# A helical minibinder against a MerR family transcriptional regulator

The surface in question lies on a MerR family transcriptional regulator. It is built mostly from helices, with a few stretches of loop, and mixes hydrophobic side chains with charged ones. The binder was a 94-residue minibinder with two helices.

Target sequence: MINAQGQLSADTGAQASYSISELSREFEVTTRTIRFYEDEGLLRPERVGRQRVYSPGDRVRLKLILRGKRLGFSISEIGDIIQMYDSTPGESGQLTYFIDRIQQRRHALQQQHDDIEVTLRELNQIEKQCRLQLQGLD

Starting binder: GIEEIIETIRFLRRMIEDFGLFMILLVELASLRIAEVREEGDDDAEEHIEEIIENLRANIRVILEMLNDYIRWLRREIRRLREAIEDEDDDDDD

The two are predicted to dock like this:
Amino acid sequence: MINAQGQLSADTGAQASYSISELSREFEVTTRTIRFYEDEGLLRPERVGRQRVYSPGDRVRLKLILRGKRLGFSISEIGDIIQMYDSTPGESGQLTYFIDRIQQRRHALQQQHDDIEVTLRELNQIEKQCRLQLQGLD
Amino acid sequence: GIEEIIETIRFLRRMIEDFGLFMILLVELASLRIAEVREEGDDDAEEHIEEIIENLRANIRVILEMLNDYIRWLRREIRRLREAIEDEDDDDDD
Repeated sequence: MINAQGQLSADTGAQASYSISELSREFEVTTRTIRFYEDEGLLRPERVGRQRVYSPGDRVRLKLILRGKRLGFSISEIGDIIQMYDSTPGESGQLTYFIDRIQQRRHALQQQHDDIEVTLRELNQIEKQCRLQLQGLD
Repeated sequence: GIEEIIETIRFLRRMIEDFGLFMILLVELASLRIAEVREEGDDDAEEHIEEIIENLRANIRVILEMLNDYIRWLRREIRRLREAIEDEDDDDDD
């Protein structure tokens, strides 16, 4: 969270660790969904005994996944974005690759809007035709 | 019509909010990674931190460009709504 001075700060609701049940409840997603994201490499829980323990970074990753999906990013694209922060020093070519992926995503978002607009026009035409038929019955 | 324009405005507001929150989350993730790298204390920690910051800057710049496009689109739809309301009022006077 960025404070009033524009400085970076941690989310005030953050804990040292989270259970899968806590994350499932907070974000209203199933535990199966959270385990799916782990299997895809998007979340990196630590094992403490027999339990999986999710870090504050895992909580942020889960937020990024859910928000990115609403923006129309694929799971693979979200993974590429997240993995940039895990890259080793000296891999500057990774940044250019990621920028290209974001630009490709921008085009897909524009297409999704066009599809929605076409659908809304079709619904308006159907409603118009139904109104004309009702007038003809009178 | 007006309802179609209102739905488009609602969609654009949601997209703008989602992009903003996505950027804030990227900053939070980078901050957490920087803290982890400092805790590890490896010889290359400062180089790794600089790369995290560079990646964050590049991501924010690209996403801000996308966000600006959505803001311009929203402004156009608000103008369309304003004009549609004015045309309806003129028709009522006739």

Nobody measured binding here, and every structure and outcome below is a computed prediction. Each design added two mutations to the running best, which at first was the starting binder. That sequence had no reliable pose on the target, so its residues had no contacts that could be assigned.

## Along the two binder helices

Design 1 changed glutamate 28 to leucine and arginine 33 to lysine, both in the first helix. It scored below the start. Removing one acid and swapping one base for another left the placement uncertain.

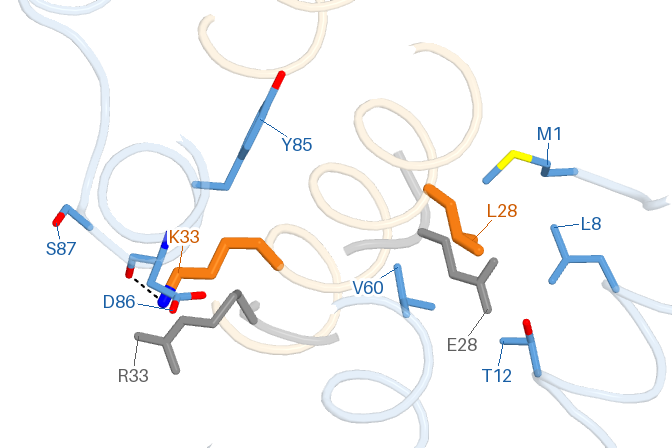
Glutamate 28 to leucine and arginine 33 to lysine, with target Val60, Tyr85 and Asp86; in all close-ups the old side chain is gray, the new one orange and the target blue. These views use one predicted model apiece and draw its polar contacts as dashes; the text goes by what most predictions agree on, which may be fewer bonds.

Design 2 took leucine 26 to phenylalanine and arginine 33 to glutamate, adding a ring and reversing a charge in the same helix. This pair scored below the start too, with no dependable pose to explain why.

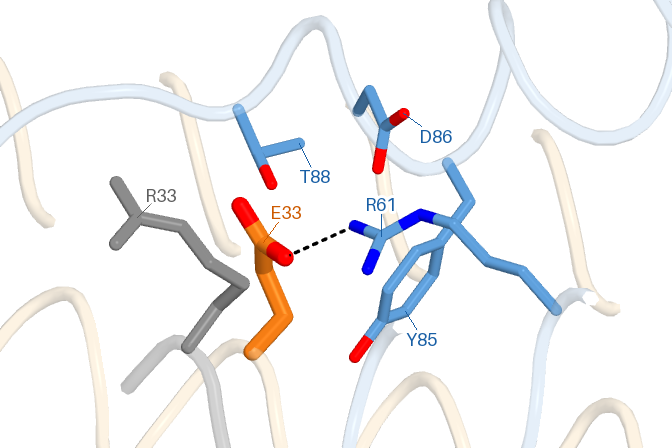
Arginine 33 to glutamate, with target Arg61, Tyr85 and Asp86.

In design 3, the first helix received glutamate 28 to aspartate and glutamate 36 to proline. The result scored below the start and remained unplaced. Both new residues favor helices less than glutamate does, proline especially, which may have mattered.

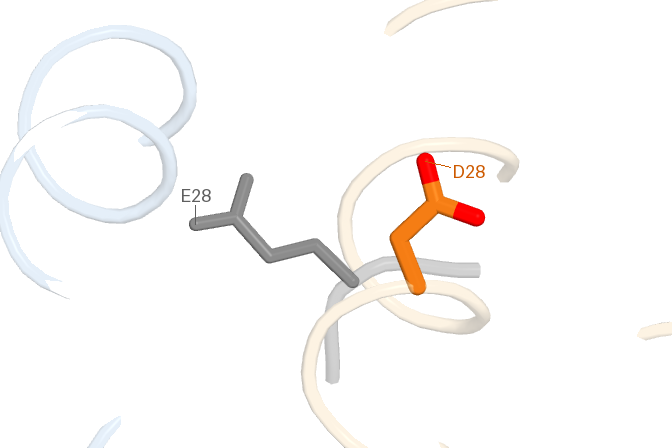
Glutamate 28 to aspartate, with no target residue near enough to draw.

Design 4 combined glutamate 4 to tyrosine with phenylalanine 22 to isoleucine, so the first helix gained one ring and lost another. It scored below the start, and its position was too uncertain to implicate either mutation.

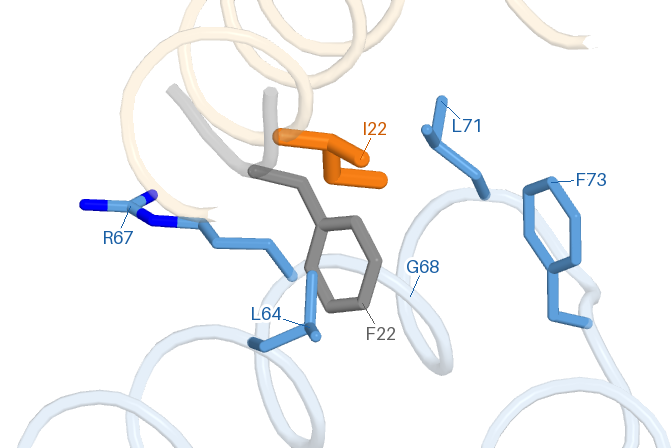
Phenylalanine 22 to isoleucine, with target Leu64, Arg67, Leu71 and Phe73.

Design 5 paired phenylalanine 19 to glutamine, in the first helix, with glutamate 47 to aspartate, in the second. Again the design scored below the start. Losing a hydrophobic ring could have contributed, but there were no trustworthy contacts to check.

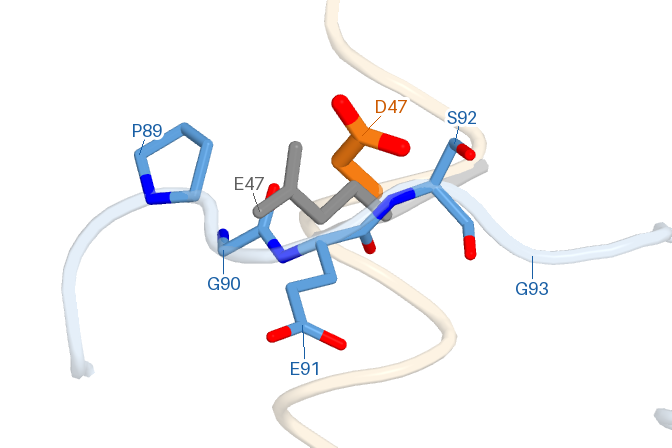
Glutamate 47 to aspartate, with target Pro89, Gly90 and Glu91.

For design 6, the mutations were alanine 35 to glutamate and tryptophan 73 to phenylalanine, one per helix. It scored about level with the start and still lacked a settled pose, so neither was kept.

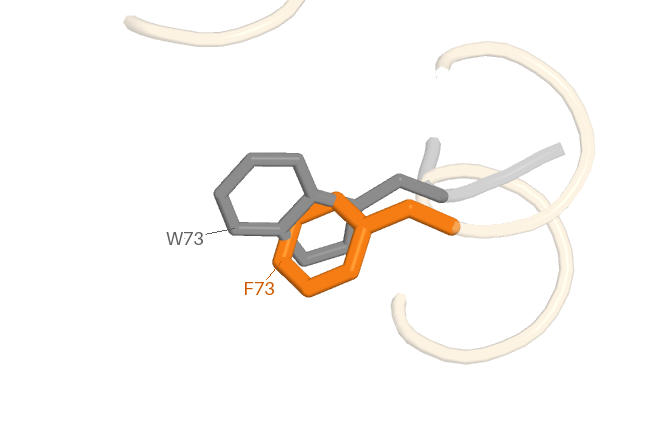
Tryptophan 73 to phenylalanine, with no target residue near enough to draw.

Design 7 brought leucine 29 to isoleucine in the first helix and asparagine 59 to methionine in the second. It scored below the start. The added hydrophobicity produced no reliable placement.

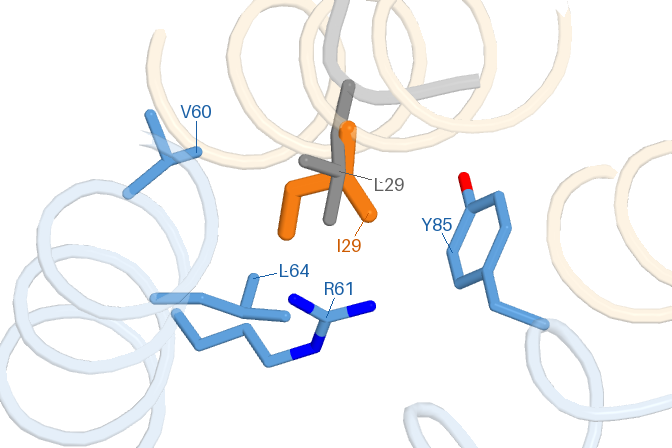
Leucine 29 to isoleucine, with target Val60, Arg61, Leu64 and Tyr85.

Design 8 changed leucine 21 to methionine in the first helix and leucine 56 to histidine in the second. It scored far above the start and became the running best. The binder now had a confident pose, in which Met21 rested against target Arg67, while His56 packed against target Tyr85 and hydrogen-bonded to it.

Methionine can bend along the hydrocarbon part of an arginine, and histidine offers a directional hydrogen bond that leucine cannot. Either could have helped define the orientation, but they were never tried separately.

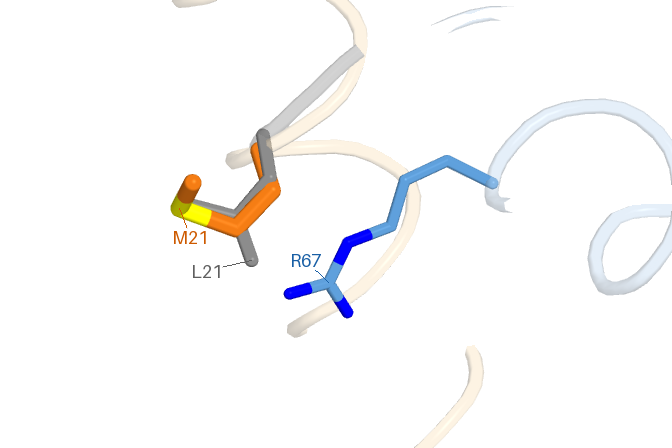
Leucine 21 to methionine, with target Arg67.

## Around target Leu120 and Tyr85

Design 9 changed leucine 12 to phenylalanine and arginine 13 to isoleucine. Leu12 had only grazed target Leu123. Arg13 had packed against target Leu120, hydrogen-bonded to Asn124 and formed a salt bridge with Glu127.

The design scored far below the running best and adopted a different pose. Phe12 lay against target Gln112 and Ile116, while Ile13 made no consistent contact. Losing the arginine's polar links was a plausible cause, although the larger ring may also have displaced the helix.

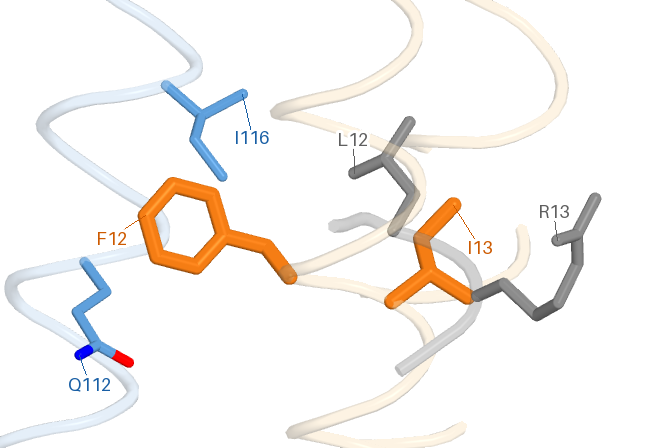
Leucine 12 to phenylalanine and arginine 13 to isoleucine, with target Gln112 and Ile116.

Design 10 combined leucine 29 to phenylalanine with aspartate 44 to asparagine. Leu29 had sat among target Val60, Arg61, Leu64 and Tyr85, and Asp44, in the binder's loop, had touched target Pro89. The pair scored far below the running best, and the pose became unreliable. The ring may have fitted badly, or the loop may have depended on its acid.

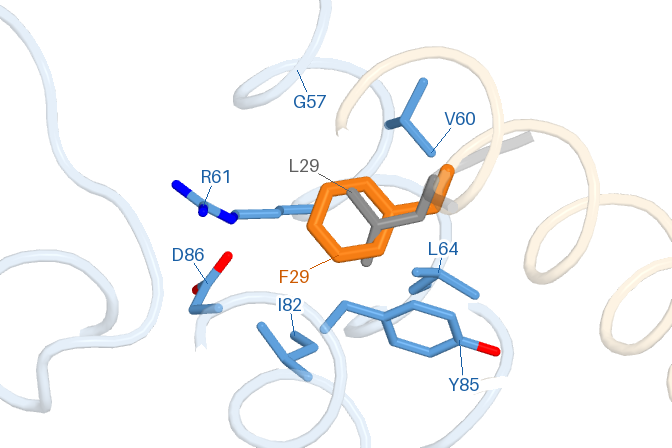
Leucine 29 to phenylalanine, with target Val60, Arg61, Leu64 and Tyr85.

Design 11 took arginine 33 to methionine and asparagine 68 to glycine. Arg33 had formed a salt bridge with target Asp86 and a hydrogen bond to the backbone of Tyr85, despite lying near the similarly charged Arg61. Asn68 had just brushed target Gln112.

This design scored far below the running best, with no settled pose. Methionine can replace neither of the arginine's polar interactions, and glycine tends to loosen a helix, so both mutations were suspects.

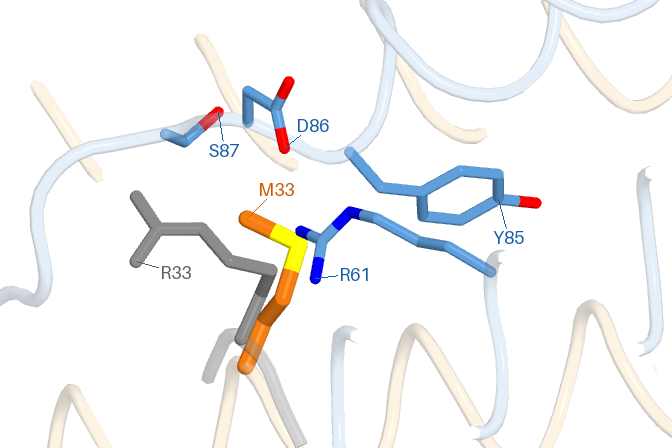
Arginine 33 to methionine, with target Arg61, Tyr85 and Asp86.

## The target's Leu64 patch and Pro89 loop

In design 12, the mutations were phenylalanine 22 to tryptophan and leucine 29 to methionine. Phe22 had nestled among target Leu64, Arg67, Gly68, Leu71, Phe73 and Ile81, with Leu29 on the far side of Leu64, reaching Val60, Arg61 and Tyr85.

It scored far below the running best. Yet both new residues kept those partners, and Trp22 added a hydrogen bond to the backbone of target Leu64. The pose shifted: binder Val62 reached target Ile99, while binder Ile2, Ile5 and Ile6 lost contacts at target Cys130 and Leu134. The larger ring may have pushed the helix aside, but the contacts did not clearly account for the drop.

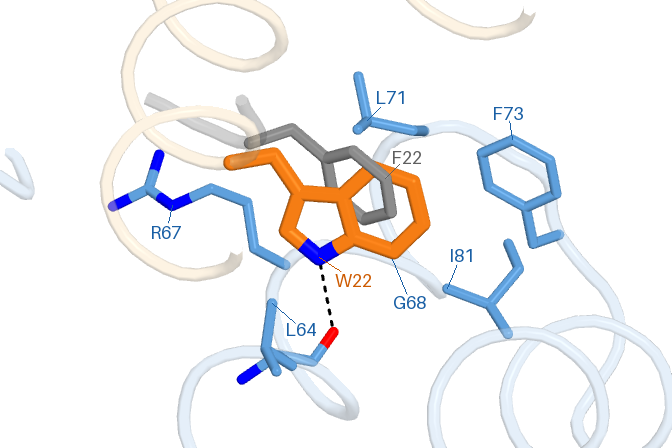
Phenylalanine 22 to tryptophan, with target Leu64, Gly68, Leu71, Phe73 and Ile81.

Design 13 changed glutamate 47 to arginine and isoleucine 78 to tryptophan. Glu47 had lain against target Pro89 and Gly90, with backbone-to-backbone hydrogen bonds to Gly90 and Glu91. Ile78 had packed against target Leu123 and Ile126.

The variant scored far below the running best and could no longer be placed reliably. Backbone bonds need no particular side chain, so crowding by tryptophan was a reasonable guess, though the charge reversal could not be excluded.

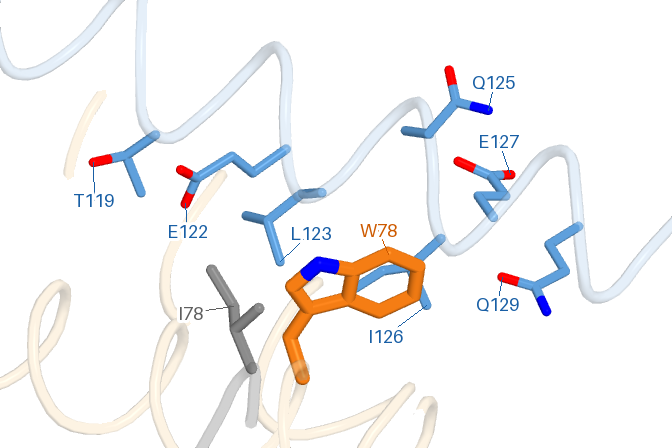
Isoleucine 78 to tryptophan, with target Leu123 and Ile126.

Design 14 took glycine 1 to methionine at the binder's N-terminus and glycine 20 to threonine in the first helix. Neither glycine had made lasting contact with the target. The design scored above the running best and replaced it.

The new residues made no lasting contact either. Instead, binder Phe19 gained packing against target Phe73, while binder Ile2, Ile5 and Ile9 lost contacts with target Leu134, Cys130 and Ile126, respectively. Replacing a flexible glycine may have steadied the helix beside Phe19, an indirect effect that this pair could not establish.

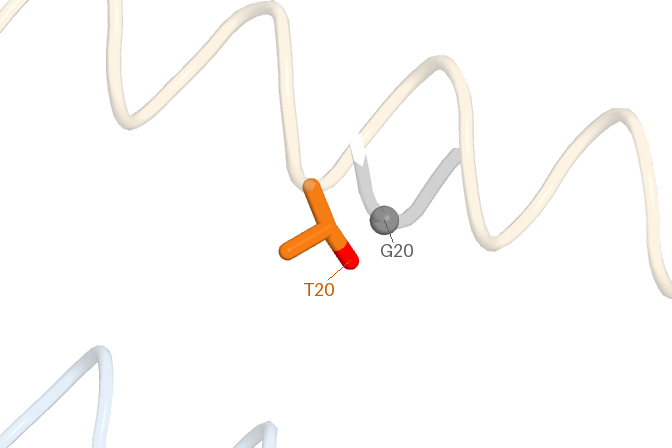
Glycine 20 to threonine, with no target residue near enough to draw.

Design 15 paired threonine 8 to tyrosine with leucine 29 to tyrosine. Thr8 had no regular partner, and Leu29 still touched target Val60, Arg61, Leu64 and Tyr85. It scored roughly even with the running best and was not carried forward.

Tyr8 stayed free of the target. Tyr29 kept the leucine's partners, added target Gly57, Ile82 and Asp86, and hydrogen-bonded to Arg61 and Asp86. As the pose shifted, the binder's N-terminus regained contacts and Arg33 moved away from target Arg61, but Phe19 left target Phe73. Gains and losses may have cancelled. A ring could evidently fit at position 29, so bulk alone was a poor explanation for design 10.

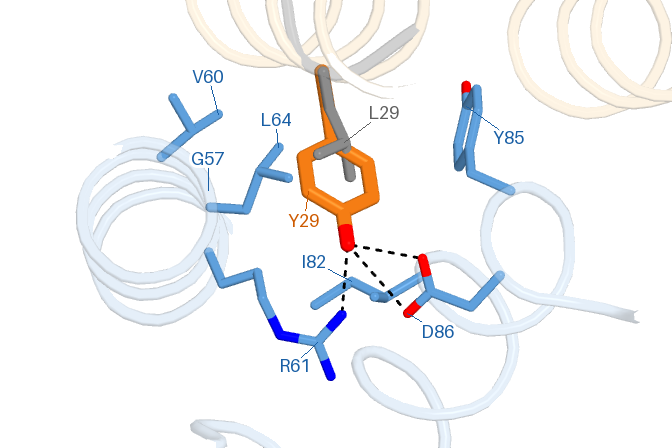
Leucine 29 to tyrosine, with target Arg61, Leu64, Tyr85 and Asp86.

## Beside target Met84 and Lys63

Design 16 changed glutamate 51 to serine and asparagine 59 to isoleucine, both in the second helix. Glu51 had skimmed target Ser87. Asn59 had packed against target Ile81 and Met84 and hydrogen-bonded to Tyr85 and the backbone of Ile81.

It scored above the running best, and both mutations were kept. Ser51 lightly touched target Ser87, Thr88 and Pro89, while Ile59 gave up the hydrogen bonds and packed against Met84 and Tyr85. The pose shifted, bringing binder Val62 onto target Ile99 and binder Met66 onto target Arg106.

Isoleucine may have suited these greasy neighbors better than an amide, which is costly to strip of water. Still, the serine could share the credit, and hydrophobic Met59 had not helped in the different setting of design 7.

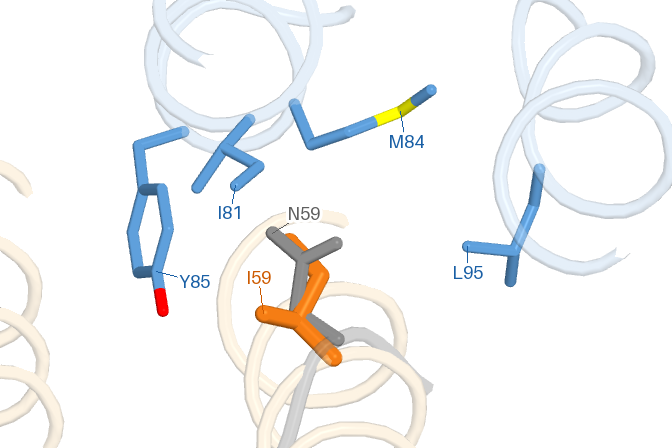
Asparagine 59 to isoleucine, with target Ile81, Met84, Tyr85 and Leu95.

Design 17 combined leucine 25 to glutamine with valine 62 to leucine. Leu25 had rested on target Lys63 and Leu64, and Val62 on target Ile99 and Ile102. The pair scored about the same as the running best, which stayed in place.

Gln25 kept both partners, Leu62 added target Phe98, and a shift in pose let binder Glu28 form a salt bridge with target Lys63. These additions may have offset the loss of hydrophobicity at position 25.

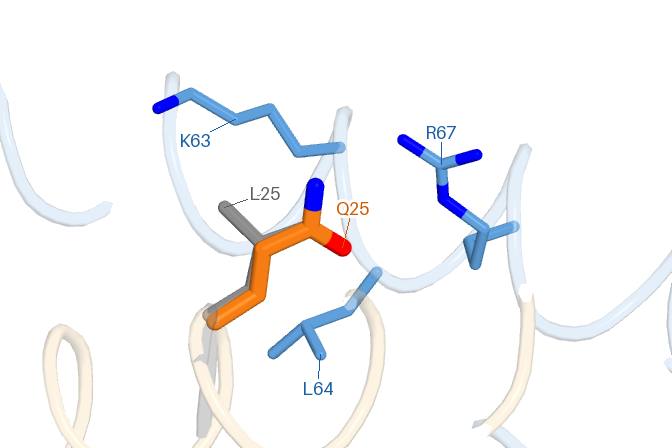
Leucine 25 to glutamine, with target Lys63, Leu64 and Arg67.

## What this target wants from a binder

The overall best was design 16, which scored far above the start and had a confident predicted interface. It carried the new residues Met1, Thr20, Met21, Ser51, His56 and Ile59.

Final binder: MIEEIIETIRFLRRMIEDFTMFMILLVELASLRIAEVREEGDDDAEEHIESIIENHRAIIRVILEMLNDYIRWLRREIRRLREAIEDEDDDDDD

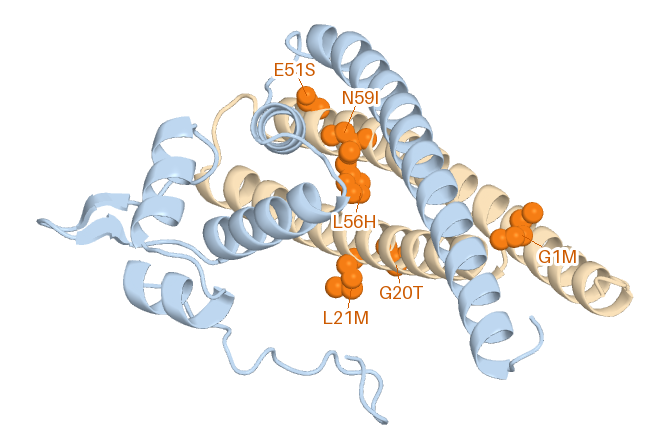
The final complex, with the target pale blue, the binder pale orange and side chains that differ from the start as orange spheres.

The predictions favored a hydrophobic face on the first helix, with Phe19 against target Leu71 and Phe73, Met21 along Arg67, and Phe22, Leu26 and Leu29 around Leu64. From the second helix, they favored a hydrogen-bonding ring, His56, at target Tyr85 and an aliphatic side chain, Ile59, against Met84 and Tyr85. Positions 25, 29 and 62 showed some tolerance for alternatives.

Around that core, the modelled interface used complementary charges. Binder Asp18 paired with target Arg67 and Arg70, binder Arg33 with target Asp86, binder Glu36 with target Arg44, binder Asp69 with target Arg106, and binder Arg80 with target Glu117.

Since every mutation came with a partner, the cautions are tentative. The predictions disfavored designs that removed Arg13 or Arg33, placed tryptophan at 22 or 78, or introduced glycine or proline into a helix. Extra contacts alone were not enough for a design to score above the running best.